# Fitting a minibinder to a bacterial UspA domain

We start with a 75-residue minibinder of three helices, which lays its first two against a bacterial UspA domain-containing protein. Every structure and effect here is computed, and none has been confirmed by experiment.

The target: MGVILCATRGGEASLETQDAAIALAKQAGDELIFIYVYDVEFLTHANYALREDLVADELNRMAEFLMTMAVDRAEAQGLSSRSVVREGEFRAELLSALQEERARLLILGRPGEDDGRFALEHLSELARRLQEESGIPVRILPD

The starting design: MSDRERYWRALRRYAEEMFARLAKEGPLTPSTAHAIARRFARPLFGEPGEGSEEFQRFMDLLFRALLEAAEEEQQ

The two are predicted to dock like this:
Amino acid sequence: MGVILCATRGGEASLETQDAAIALAKQAGDELIFIYVYDVEFLTHANYALREDLVADELNRMAEFLMTMAVDRAEAQGLSSRSVVREGEFRAELLSALQEERARLLILGRPGEDDGRFALEHLSELARRLQEESGIPVRILPD
Amino acid sequence: MSDRERYWRALRRYAEEMFARLAKEGPLTPSTAHAIARRFARPLFGEPGEGSEEFQRFMDLLFRALLEAAEEEQQ
Repeated sequence: MGVILCATRGGEASLETQDAAIALAKQAGDELIFIYVYDVEFLTHANYALREDLVADELNRMAEFLMTMAVDRAEAQGLSSRSVVREGEFRAELLSALQEERARLLILGRPGEDDGRFALEHLSELARRLQEESGIPVRILPD
Repeated sequence: MSDRERYWRALRRYAEEMFARLAKEGPLTPSTAHAIARRFARPLFGEPGEGSEEFQRFMDLLFRALLEAAEEEQQ
């Protein structure tokens, strides 16, 4: 039994990615972990009236809500899963989580059709670099 | 109601509650609301772009949640 890490987000494209990850984990008998990464770097700019710690707390709560929806979606399809919310730089946090969870596969979500071919090309390059740095296969789903 | 519609309805309701909580703590300007929403929308649309029609709909949903929260604050 291995671990599949699925980097997921909100939006309609994320639902298709989640479904593909759920199907793979069920087929392989693997544990599925959804991961959401957010950052708070934009809060270092002086233009916001609200307290930075308050905004960071709400970003975390929203991330947890998104992850609850993903876990509930897996449960509805007969797969017990869990989630991890990370704060930091997207690539660095994914690499750290891959090692911490000893994952055998990282799944990234295919961009929505509105984002076009350039979005997919950019994501493919990121996937290649993540695989190089981690030694772990990285797939963009759904195909 | 479709799976897509259910998803967006849940997200909108949560965003309205989030902005209502934020509005109680201090002035919530449209620029602040857009900056916050952009951070949530970023994973929706990947790293390459923020200009998709879905991104704009999501930003509009969160902006309307801001307006509702501001109206409740003023009452």

Follow the binder's first helix from its beginning. D3 forms a salt bridge with target R73, R4 and W8 meet target E12, and Y7 lies against target G11, L15 and M69. Further on, Y14 rests on target M62 and F65, and R21 pairs with target E58. The second helix covers a hydrophobic stretch of the target: F42, Y48, V55, L59 and M62.

Each variant is built on the best design so far and compared with it. Its mutations, always in the binder, carry forward only if it improves on that design.

## 1. A35G

A35, in the second helix, rests against target Y48. Trimming it to glycine is expected to leave affinity about the same. The contact disappears, so this methyl group seems to contribute little.

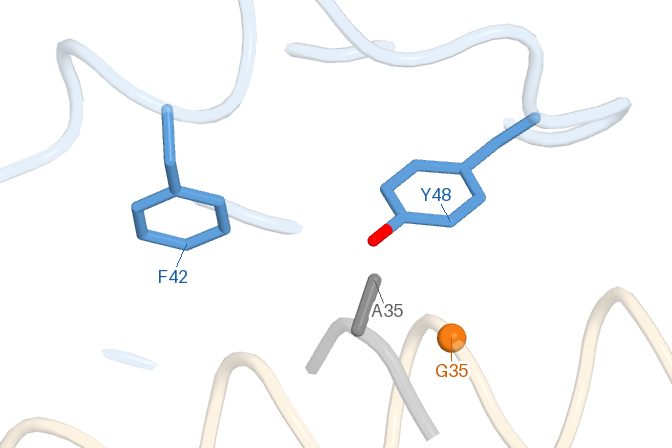
A35G beside target F42 and Y48, with the old side chain gray, the new one orange and target residues blue. Each close-up shows one of several predicted models, with close polar atoms joined by dashes; the text goes by what most predictions agree on, which may be fewer bonds.

## 2. D3R

Now we reverse the charge of D3, the partner of target R73. Predicted affinity falls sharply, and the binder has no reliable placement. A likely reason is that an attraction has become a repulsion between two arginines.

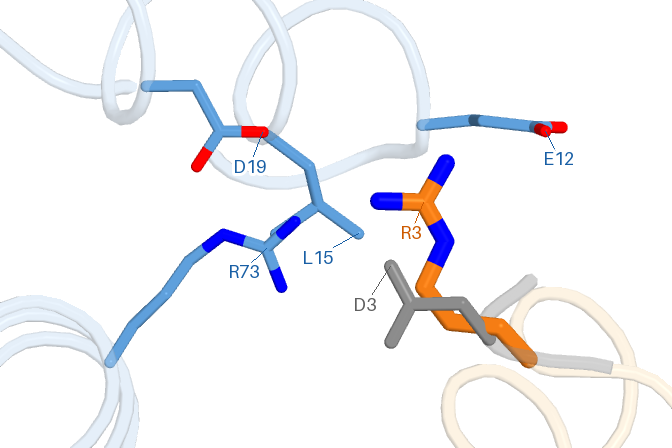
D3R with target E12, L15, D19 and R73.

## 3. P43D

P43, in the second helix, only grazes target Y36 and V37. With aspartate there, we expect no real change in affinity. Hydrogen bonds involving backbone form with target R9 and Y36, but the cost of taking a charged group out of water may offset them.

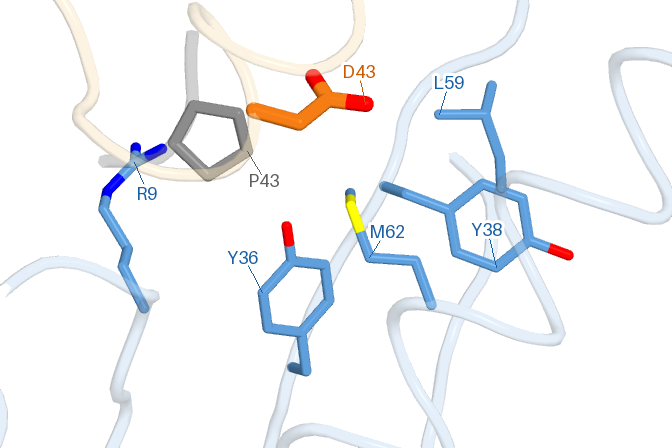
P43D near target R9 and Y36, with the old binder laid onto the new pose.

## 4. Y7E

Y7 hydrogen-bonds to the backbone of target G11 and leans on L15 and M69. Glutamate is expected to reduce affinity greatly. No convincing pose emerges, probably because a small charged group cannot replace a ring on this nonpolar surface.

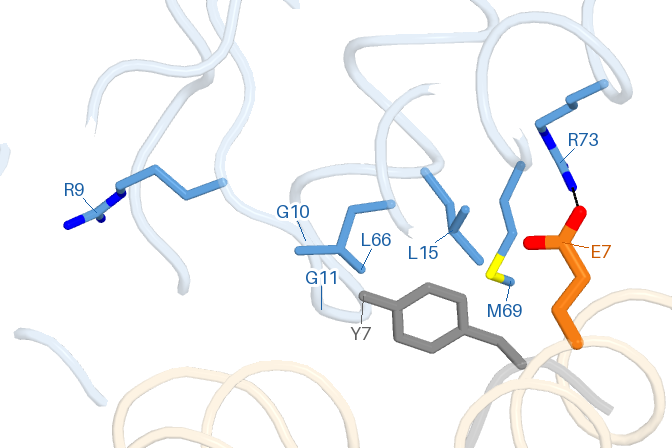
Y7E among target G11, L15 and M69.

## 5. R4N

R4 lies along target E12 and forms a salt bridge with it. The change to asparagine is expected to reduce affinity, and the pose becomes uncertain. Asparagine presumably lacks both the reach and the charge to hold that glutamate.

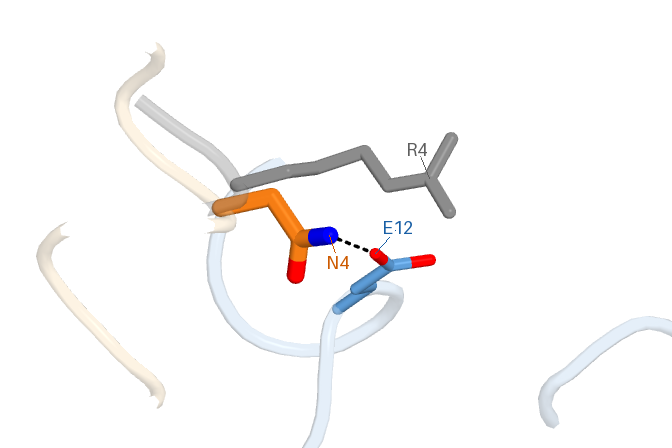
R4N beside target E12.

## 6. R39I

The binder's R39, in the second helix, pairs with the target's D39 and touches its F42. Isoleucine here is expected to enhance affinity. It gives up the salt bridge and nestles among target F42, Y48, V55 and L59, suggesting that hydrophobic fit is worth more at this spot. We keep R39I.

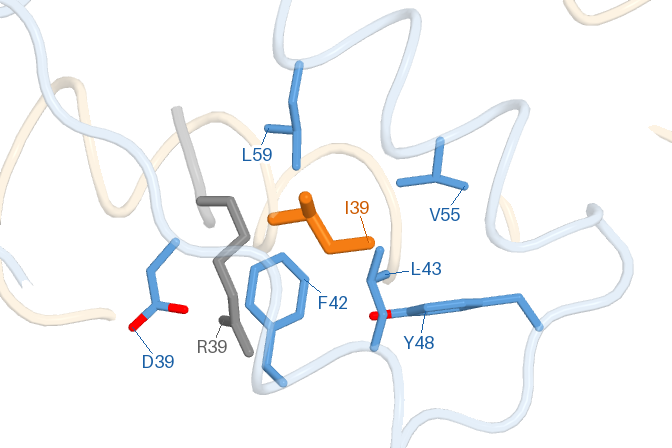
R39I with target D39, F42, Y48, V55 and L59.

## 7. F40L+E50K

F40, next along that helix, contacts target E58, L59 and M62, while the loop residue E50 has no steady partner. The pair leaves predicted affinity essentially unchanged. Leucine reaches the same target residues, which may be why it is tolerated here, and K50 remains free.

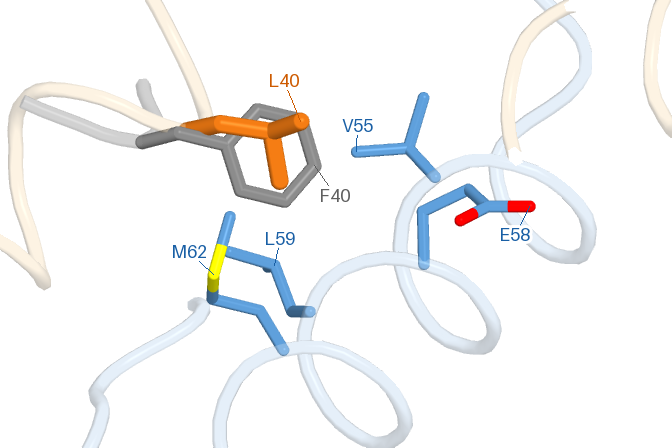
F40L against target E58, L59 and M62.

## 8. D3K+L44K

D3 pairs with target R73, and L44, in the second helix, sits against target G10 and L66. Lysines at both positions bring a large expected loss of affinity, with no dependable pose. K3 could repel R73, and K44 could bury a charge, but we cannot separate the effects.

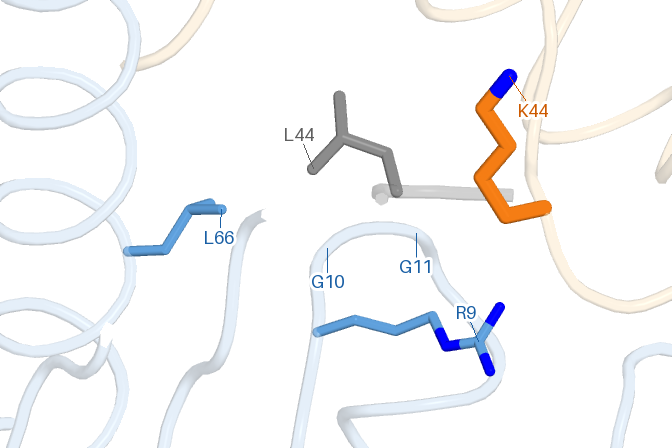
L44K near target G10 and L66, with the variant laid onto the earlier design's pose.

## 9. R21E+I39V

R21 bridges to target E58 while lying against the like-charged R61, and I39 occupies the patch around target F42. Together, these mutations are expected to reduce affinity severely. The binder's placement is unclear. Repulsion from E58, thinner hydrophobic contact from valine, or both could be responsible.

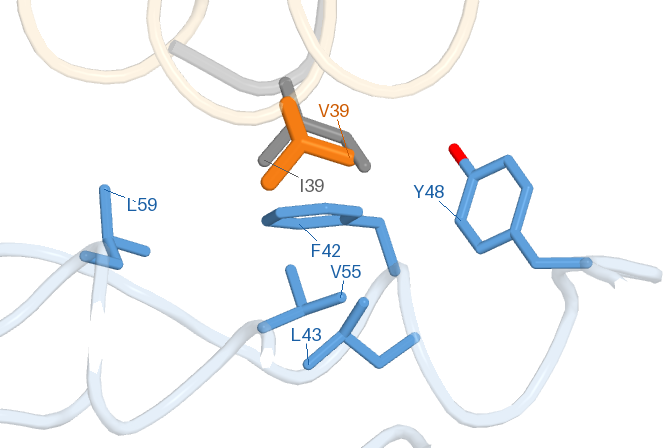
I39V with target F42, Y48, V55 and L59.

## 10. W8R

Back in the first helix, W8 touches target E12 and hydrogen-bonds to it. Arginine is expected to enhance affinity. It makes a salt bridge with E12, and the binder's R4 gains one with target E16. This acidic patch apparently prefers a positive charge to a large ring, so W8R carries forward.

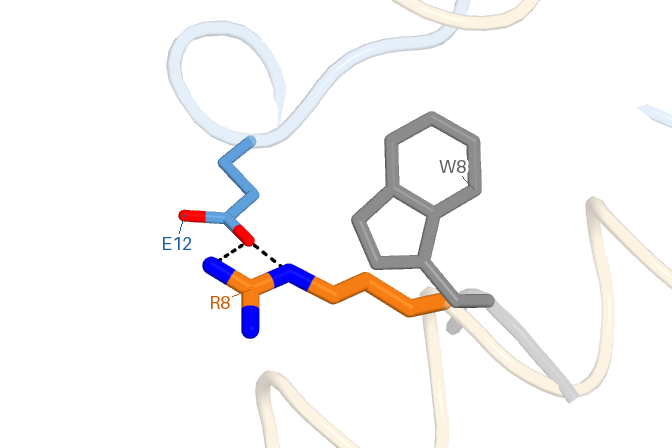
W8R beside target E12.

## 11. E53P

E53, in the third helix, has no lasting target contact in the best design so far. Predicted affinity hardly moves with proline. The new residue makes no contact either, which probably explains the indifference.

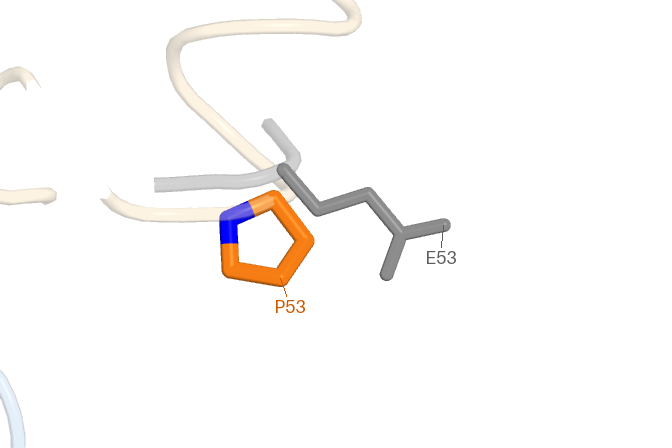
E53P, with no target residue close enough to be drawn.

## 12. G26M

G26 sits in the loop after the first helix, without a steady partner. Methionine is expected to leave affinity much as it is. It reaches target L50, R51 and L54, but the binder's Y7 loses its hydrogen bond to target G11, so gains and losses may cancel.

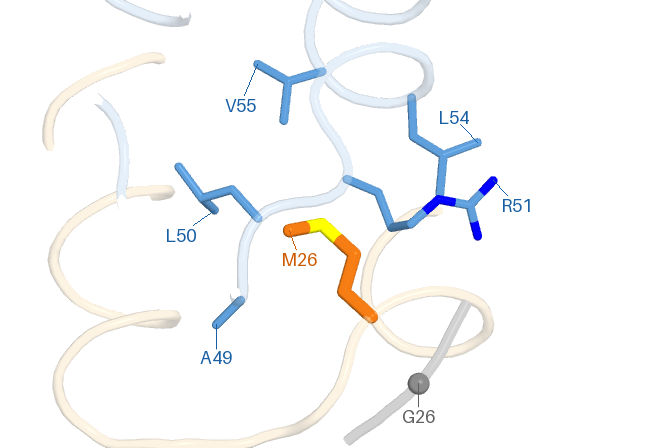
G26M near target L50, R51 and L54, with the old binder laid onto the new pose.

## 13. T32Q+P43Q

In the second helix, T32 brushes target A49, while P43 touches target M62 and shares a backbone hydrogen bond with target G10. The two glutamines make no appreciable difference to expected affinity. Q32 meets target L50, and Q43 hydrogen-bonds to target Y36 and D39 and touches L59. This looks like an even trade of contacts.

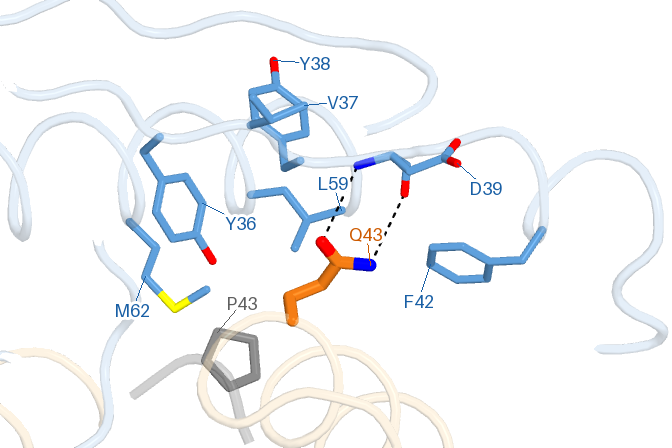
P43Q with target Y36, D39, L59 and M62.

## 14. E25R+F45V

E25 ends the first helix against target L54, and F45, in the second, skims target G11. This combination is expected to enhance affinity, and we keep both mutations. Their own contacts don't explain why: R25 retains L54 but approaches the positive target R51, and V45 has no steady partner. Elsewhere, Y7 trades its hydrogen bond to target G11 for one to S14, and the binder's L11 settles onto G11. That adjustment may help, though neither mutation can take the credit alone.

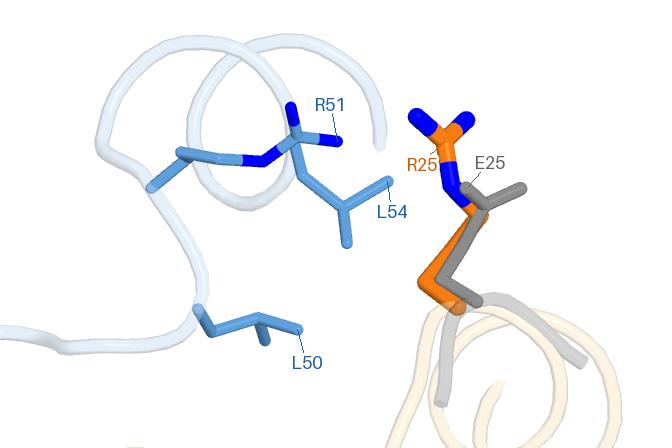
E25R beside target L50, R51 and L54.

## 15. R4Y+I39V

R4 now forms salt bridges with target E12 and E16, and I39 rests on target F42. Expected affinity drops steeply with this pair, and the binder shifts. Y4 lies against target E12 and L15, and V39 against F42 and Y48. The lost salt bridges are a plausible cause, consistent with R4N, but valine may contribute too.

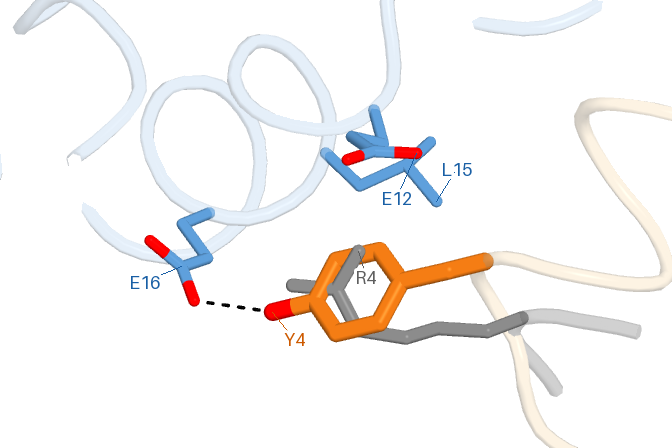
R4Y with target E12, L15 and E16.

## 16. Y14W

Y14, midway along the first helix, lies on target M62 and F65 and hydrogen-bonds to the backbone of M62. Tryptophan is expected to reduce affinity greatly. It touches target R61, M62 and F65, but the hydrogen bond is gone and the pose moves. The site seems to suit tyrosine's size and hydroxyl.

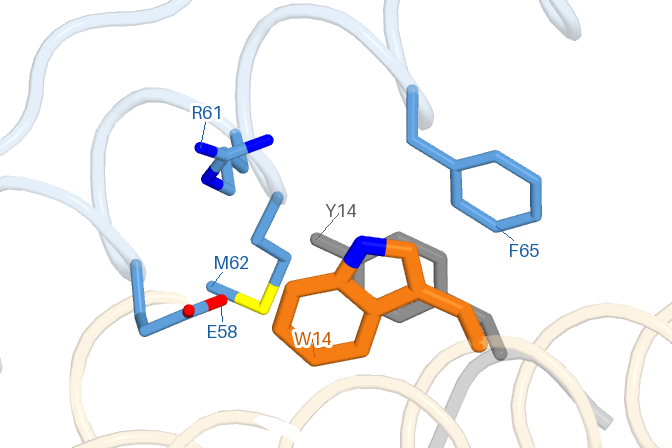
Y14W against target R61, M62 and F65.

## 17. D3P+R25L

At opposite ends of the first helix, D3 pairs with target R73, and R25 touches target L54 near R51. The prediction is a large reduction in affinity. L25 contacts both R51 and L54, whereas P3 holds nothing. Losing the salt bridge would fit the other variants at position 3, although this pair doesn't isolate it.

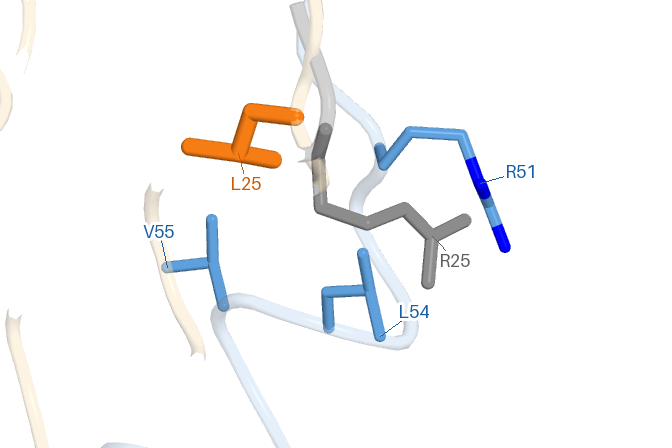
R25L near target R51 and L54, with the old binder laid onto the new pose.

## 18. F40L

F40 now spans target V55, E58, L59 and M62. Leucine, introduced alone this time, is expected to reduce affinity sharply. It keeps E58 and L59 but loses V55 and M62. In variant 7 it still reached M62, so the cost of a smaller side chain may depend on the surrounding design.

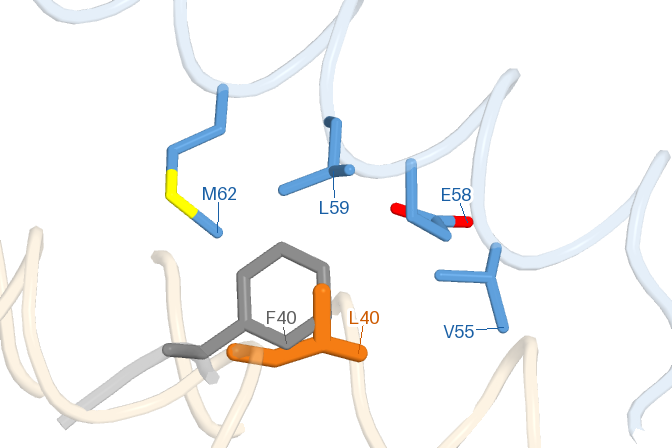
F40L with target V55, E58, L59 and M62.

## What this target wants

The best design overall is W8R+E25R+R39I+F45V, which is expected to enhance affinity greatly over the start and has a confidently modelled interface.

Its sequence: MSDRERYRRALRRYAEEMFARLAKRGPLTPSTAHAIARIFARPLVGEPGEGSEEFQRFMDLLFRALLEAAEEEQQ

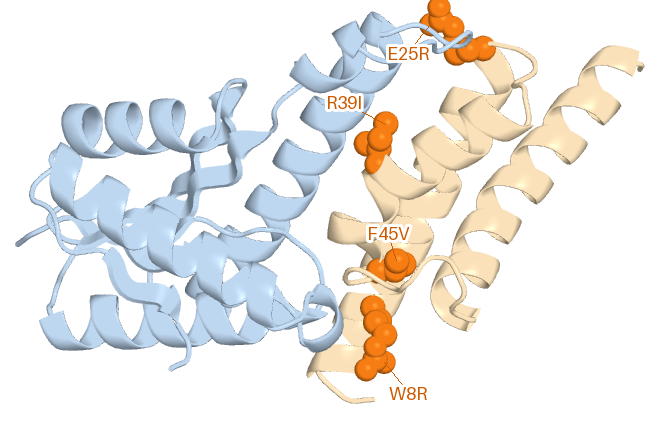
The final complex, with the target pale blue, the binder pale orange and side chains that differ from the start as orange spheres.

The predictions favor matched charges at the beginning of the binder's first helix: aspartate at 3 for target R73, and arginines at 4 and 8 for the acidic patch of target E12 and E16. They favor tyrosines at 7 and 14, each combining a ring on nonpolar surface with a hydrogen bond. Arginine at 21, facing target E58, looks worth keeping, though it is never changed alone. Likewise, R25 and V45 are supported only as a pair.

On the second helix, the predictions favor hydrophobic side chains that fill the space: isoleucine at 39 against target F42, and phenylalanine at 40 reaching from target V55 to M62. Extra contacts from positions 26, 32 and 43 bring no clear predicted gain.

The changes to avoid, by these predictions, are removing or reversing the charges at 3 and 4, putting an acid at 7, enlarging the ring at 14, and shrinking position 40 so that it loses its reach.